The target is a DUF6385 domain-containing protein from Bacillales.

Target sequence: MLGATITTGTLSSVTAISQKSFLEQETLGITTADALTPLSPVTTSILGLYSFFVYNSGTNPVNTQVEVSADGTHYFVDTISIDPLAAGSVDVLVPARFLKYTRLSYSSTTPGSPSTIDVIVNAQGT

Starting minibinder sequence: SKDYLTLYLFKGGKVYRFELNRKSAKEEARKELKKIPGLSDKKIEKILEIVEKYVPANELIIRMRADGRLVAIVN

Predicted structure:
Amino acid sequence: MLGATITTGTLSSVTAISQKSFLEQETLGITTADALTPLSPVTTSILGLYSFFVYNSGTNPVNTQVEVSADGTHYFVDTISIDPLAAGSVDVLVPARFLKYTRLSYSSTTPGSPSTIDVIVNAQGT
Amino acid sequence: SKDYLTLYLFKGGKVYRFELNRKSAKEEARKELKKIPGLSDKKIEKILEIVEKYVPANELIIRMRADGRLVAIVN
Repeated sequence: MLGATITTGTLSSVTAISQKSFLEQETLGITTADALTPLSPVTTSILGLYSFFVYNSGTNPVNTQVEVSADGTHYFVDTISIDPLAAGSVDVLVPARFLKYTRLSYSSTTPGSPSTIDVIVNAQGT
Repeated sequence: SKDYLTLYLFKGGKVYRFELNRKSAKEEARKELKKIPGLSDKKIEKILEIVEKYVPANELIIRMRADGRLVAIVN
């Protein structure tokens, strides 16, 4: 991964200098609960493209949603996956709104029937 | 508005917009969604669960993705 640096001056024509930044955070082997449970938030104010990959490696369906917050304390529902994530399936959720903090929340779709999920957050700078 | 929930459905490159009376939002949504081609009764019932839960919202945006999965955005 290499970037070029603009070193001086005002230019009439500029090739933008960027080094693409890549963030990958993994939370593997989560056991779901009936109660809606948030993962630790990701600070989403620095990079431009964010996605939440969710793999259901367990045996029961799982509800997922994305929540956003300006202050890290008060979260609002942003995007809800209406279809439960079936056992053995994957999904990707992308926030519709971008505030400083973003988190995935999950719950067991069927009460008393937990599953296991892996969550991978990918973010890429411009 | 105070009396109406706005429901959007993005499906197949089309946008459907409904103003639902909050007091009867679920049944009004059922009537309108049944008219939409390619929207199964199972998918309609899933959308109606979201409508019922989020009646207080200003807008509900339902997007059907190319893989047939539905997502809801709550405003």

Every structure and every verdict on binding here comes from computation rather than measurement.

## Step 1: R65E/L70V

Is binding gained or reduced with R65E/L70V in the binder? Prediction: reduced, by a wide margin.

In the starting design, R65 on strand 3 forms a salt bridge with target D91 and a hydrogen bond to the backbone of target V92. On binder strand 4, L70 pairs backbones with target I82, rests against it, and hydrogen-bonds through its backbone to target D83.

The variant cannot be placed reliably on the target. Glutamate probably repels target D91, though this step cannot separate the two changes. The starting design remains the current lead.

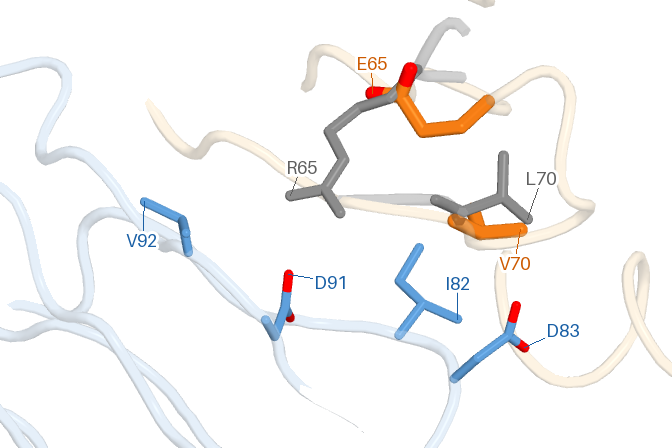
R65E/L70V with target I82, D83, D91 and V92, showing old side chains in gray, new ones in orange and target residues in blue. The close-ups each come from a single predicted structure, whose polar contacts are dashed; the description keeps to bonds found in a majority of the models.

## Step 2: K46A/I73E

Does the binder bind the target better with K46A/I73E? Prediction: no, worse.

K46 on binder helix 2 lies against target I82, and I73 on strand 4 touches target A96. How the variant docks is uncertain. Alanine removes most of lysine's hydrocarbon stem, and glutamate brings charge to a nonpolar contact, so either could be responsible. Neither is kept.

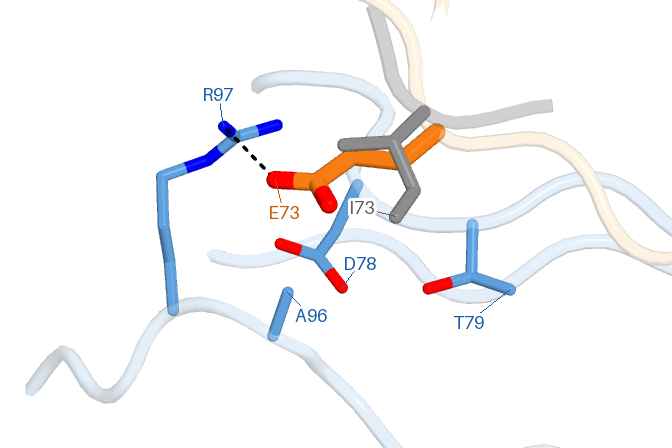
I73E with target D78, T79, A96 and R97.

## Step 3: I62V

True or false: I62V strengthens binding to the target. Prediction: false; binding is essentially unchanged.

On binder strand 3, valine touches target I82 just as isoleucine does, suggesting that the extra carbon matters little. Binder D67 also comes near the like-charged target D91, with no evident net cost. The current lead keeps I62.

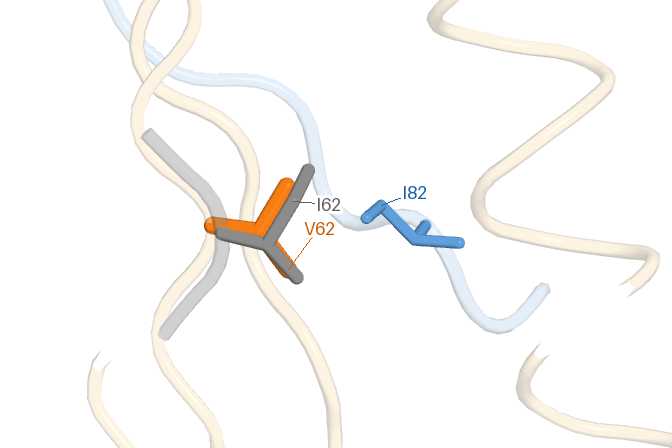
I62V with target I82.

## Step 4: K43D/R65N

Is binding gained or reduced with K43D/R65N? Prediction: sharply reduced.

K43 on binder helix 2 forms a salt bridge with target D83, as binder R65 does with target D91. The changes reverse one positive charge and remove the other, and no dependable complex emerges. Losing the charge match with both aspartates is a likely cause, and the pair is dropped.

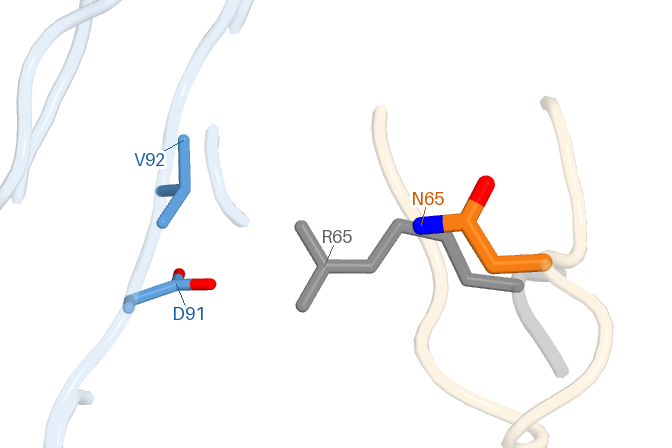
R65N with target D91 and V92.

## Step 5: V74I

Does the binder bind the target better with V74I? Prediction: yes, better.

V74 on binder strand 4 pairs backbones with target D78 and makes a backbone hydrogen bond to target R97. Isoleucine preserves these and also reaches target I80. Both side chains are beta-branched and suit a strand, so the extra carbon plausibly adds hydrophobic contact without disturbing the pairing. V74I joins the current lead.

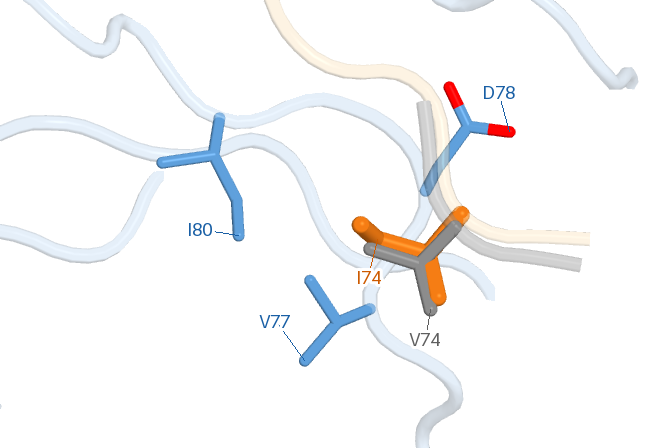
V74I with target V77, D78 and I80.

## Step 6: K43R/R69K

True or false: K43R/R69K strengthens binding to the target. Prediction: true, binding improves.

Arginine at binder position 43 maintains the salt bridge to target D83. On strand 4, the old R69 hydrogen-bonds to target S81 and the backbone of target D83 and P84, leans on that D83, and bridges to target D91. K69 keeps only the bridge and adds a hydrogen bond to the backbone of target V90. Binder V71 now meets target T79.

Both changes conserve charge, so the benefit probably lies in side-chain shape and reach, though neither can be credited alone. Both are carried forward.

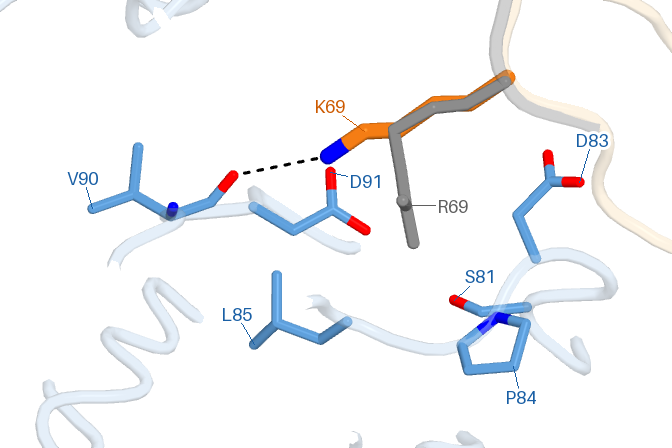
R69K with target S81, D83, P84, L85, V90 and D91.

## Step 7: R65L

Is binding gained or reduced with R65L? Prediction: greatly reduced.

Leucine finds no lasting contact to replace binder R65's salt bridge with target D91 and hydrogen bond to target V92. Binder V71 also leaves target T79, and the easing of binder D67's like-charge approach to target D91 does not compensate. This single change suggests that position 65 needs a long, positive hydrogen-bond donor. The current lead stands.

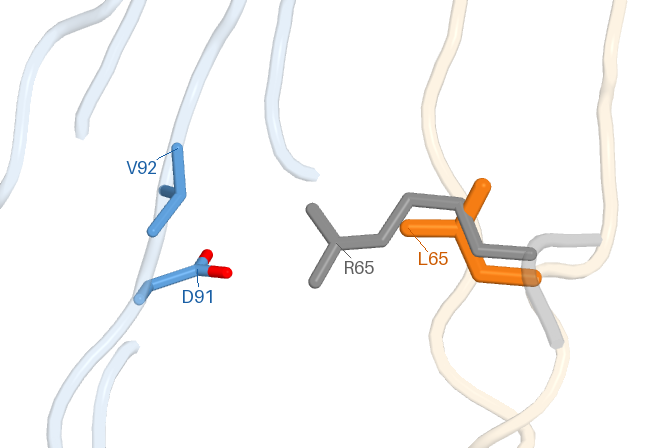
R65L with target D91 and V92.

## Step 8: I50N/R65G

Does the binder bind the target better with I50N/R65G? Prediction: no, far worse.

I50 on binder helix 2 nestles against target I80 and I82, a nonpolar surface ill suited to asparagine's amide. Glycine at 65 removes the side chain that reaches target D91 and V92, and may loosen its strand. The variant has no trustworthy placement. Since losing R65 could be enough by itself, the cost of I50N is unknown. Both changes are discarded.

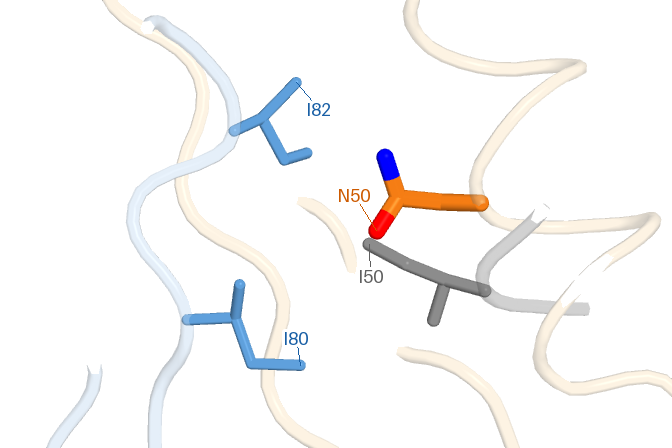
I50N with target I80 and I82.

## Step 9: A72E

True or false: A72E strengthens binding to the target. Prediction: false; binding gets weaker.

A72 on binder strand 4 pairs backbones with target I80 and touches target I82. Glutamate does the same, but its surroundings shift. Binder I74 gains contact with target F76 and D78, while binder Y54 leaves target I80, and binder R65 and K69 lose their hydrogen bonds to the target backbone. A larger, charged group seems to fit awkwardly beside the target isoleucines, and A72 stays.

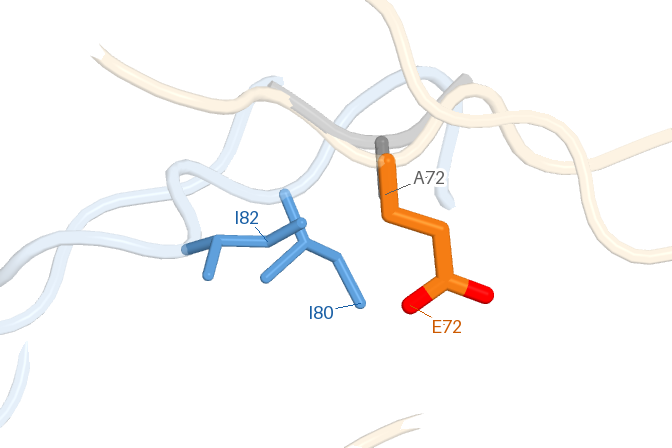
A72E with target I80 and I82.

## Step 10: R43Y

Is binding gained or reduced with R43Y? Prediction: reduced, and severely.

Tyrosine lies against target D83 and hydrogen-bonds to it, but a neutral ring cannot reproduce arginine's salt bridge. Binder K69 also loses its links to target V90 and D91, and binder V71 parts from target T79. Touching the aspartate appears to be a poor substitute for matching its charge. The current lead keeps R43.

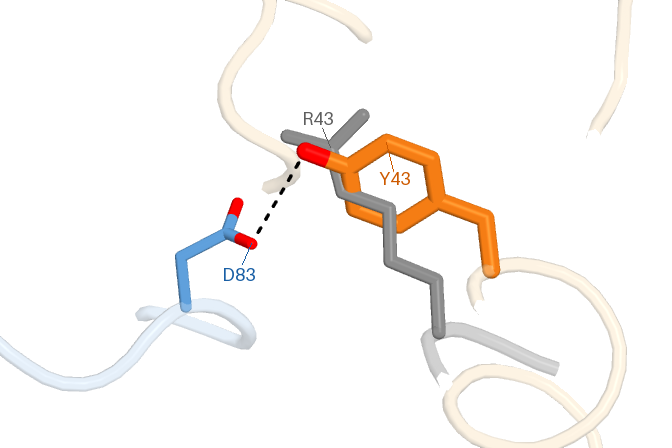
R43Y with target D83.

## Step 11: K69Y/A72K

Does the binder bind the target better with K69Y/A72K? Prediction: no, much worse.

In the current lead, K69 engages target V90 and D91, and A72 sits by target I80 and I82. The variant settles into no convincing arrangement. Tyrosine gives up the charge facing target D91, and lysine may crowd the nonpolar patch. Their separate effects are unknown, and neither is adopted.

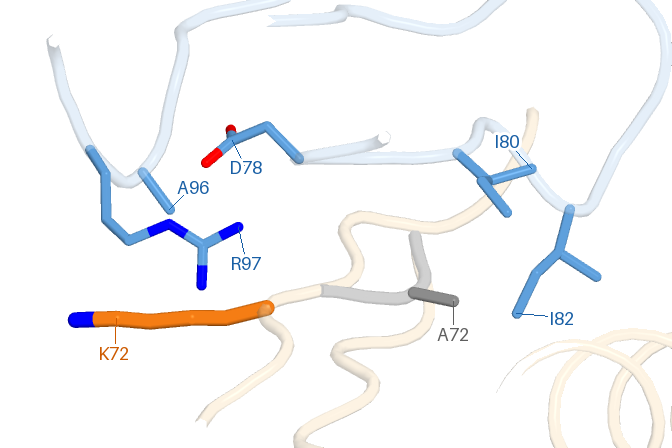
A72K, with the variant laid onto the earlier design's pose, alongside target D78, I80, I82, A96 and R97.

## Step 12: A72G

True or false: A72G strengthens binding to the target. Prediction: false; binding gets much weaker.

Glycine retains the backbone pairing with target I80 but loses alanine's contact with target I82. Binder Y54, K69 and V71 also let go of target I80, V90 and T79, respectively. Alanine's methyl group probably fills a small space, and glycine's flexibility may unsettle the strand. Taken with A72E, this points to a small nonpolar side chain, and A72 is retained.

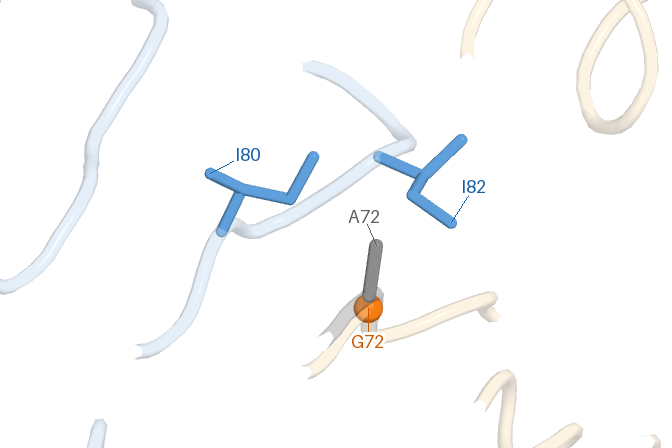
A72G with target I80 and I82.

## Step 13: L70V

Is binding gained or reduced with L70V alone? Prediction: reduced.

Valine still pairs with and touches target I82, but leucine's backbone hydrogen bond to target D83 disappears. Neighboring binder K69 now rests on target D91 without a salt bridge. The shorter, beta-branched side chain may shift this part of strand 4, so it could also have contributed in step 1. L70 stays.

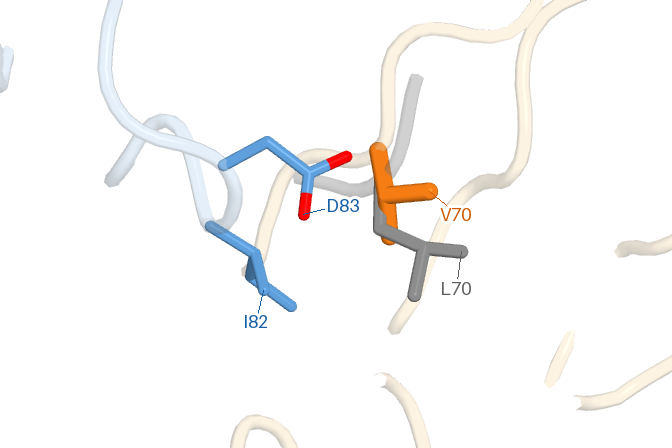
L70V with target I82 and D83.

## Step 14: R65K

Does the binder bind the target better with R65K? Prediction: yes, better.

Lysine preserves arginine's salt bridge with target D91 and hydrogen bond to the backbone of target V92. Elsewhere, binder R43 gains contact with target I82 as binder I62 loses it, and binder K69 settles against target D91.

Unlike glutamate, asparagine, leucine and glycine, lysine keeps this position positive. Its smaller tip may let its neighbors fit more closely, although the contacts do not establish why it beats arginine. R65K enters the current lead.

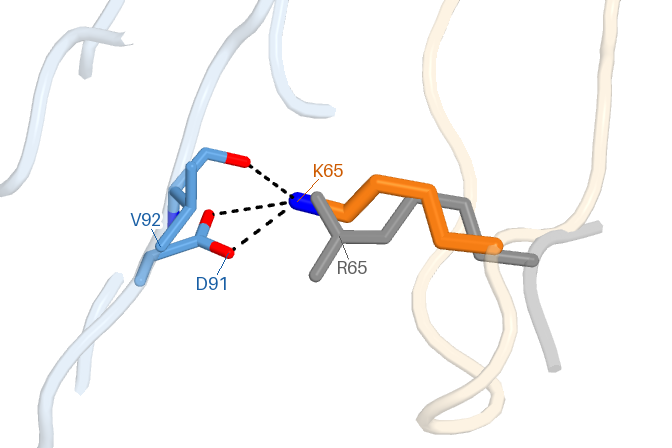
R65K with target D91 and V92.

## Step 15: R43M

True or false: R43M strengthens binding to the target. Prediction: false; binding gets far weaker.

Binder R43 both touches target I82 and bridges to target D83, whereas methionine holds on to neither. Binder K46 picks up a bridge to target D83, binder I50 meets target I82, and binder D67 is no longer close to target D91. However, binder Y54 loses its packing against target V77, as does binder K69 against target D91. As with tyrosine, the missing positive charge is the likely problem, and R43 remains.

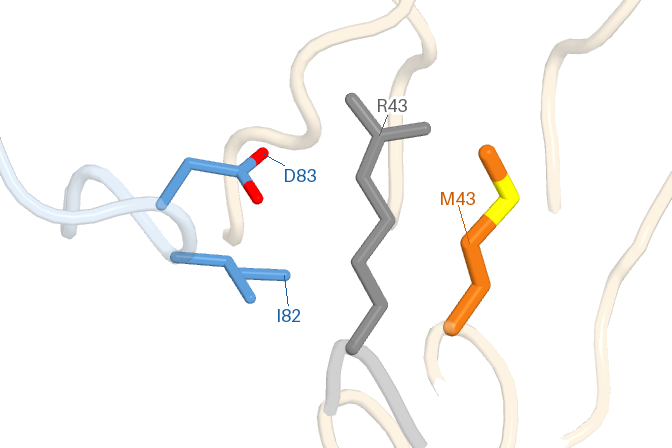
R43M with target I82 and D83.

## Step 16: V71I

Is binding gained or reduced with V71I? Prediction: neither; it is about the same.

Both side chains touch target T79 from binder strand 4. The same substitution at position 74 reaches a new nonpolar partner, but here the added carbon finds none, which may explain the difference. The current lead keeps V71.

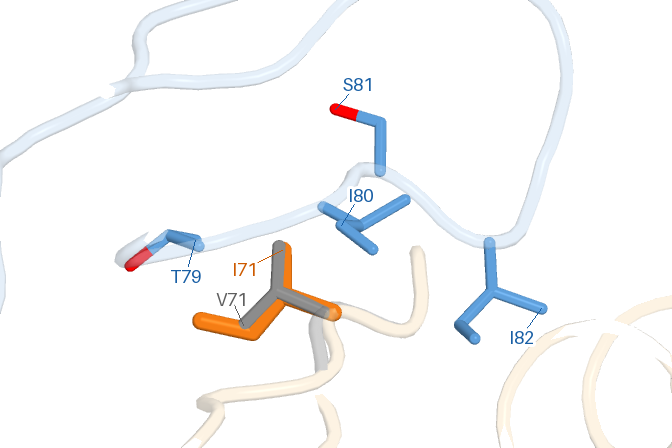
V71I with target T79, I80, S81 and I82.

## The resulting design

The best design overall carries K43R/R65K/R69K/V74I. It is predicted to bind far better than the starting design, and its interface is modelled with confidence.

Final sequence: SKDYLTLYLFKGGKVYRFELNRKSAKEEARKELKKIPGLSDKRIEKILEIVEKYVPANELIIRMKADGKLVAIIN

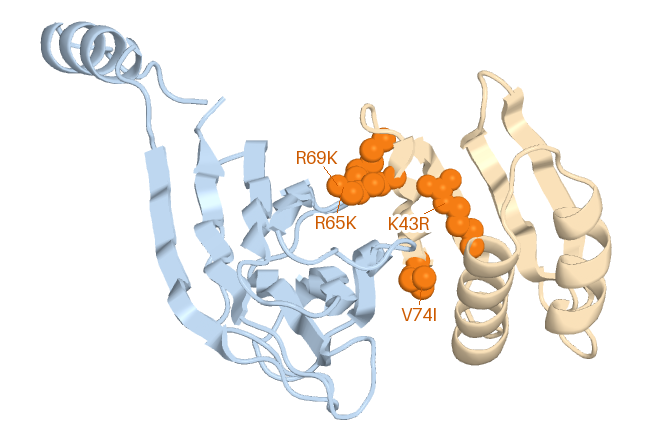
The whole final complex, with the target in pale blue, the binder in pale orange and the side chains that differ from the start as orange spheres.

## What this target wants

The predictions favor a binder strand whose positions 70, 72 and 74 pair backbones with target I82, I80 and D78. The preferred side chains are nonpolar and closely sized: leucine at 70, alanine at 72 and isoleucine at 74. Binder K46, I50 and Y54 cover the hydrophobic patch of target V77, I80 and I82, and binder I73 touches target A96, though none of these is tested alone.

They also favor positive side chains facing the target's aspartates. The best combination tried has arginine at binder position 43 for target D83, and lysines at 65 and 69 for target D91 and the nearby backbone. Binder positions 62 and 71 accept either valine or isoleucine.

The changes expected to weaken binding, and so to avoid, are removing the positive charge at binder position 43 or 65, shortening L70 to valine, and either stripping A72 of its methyl group or replacing it with a larger, charged side chain.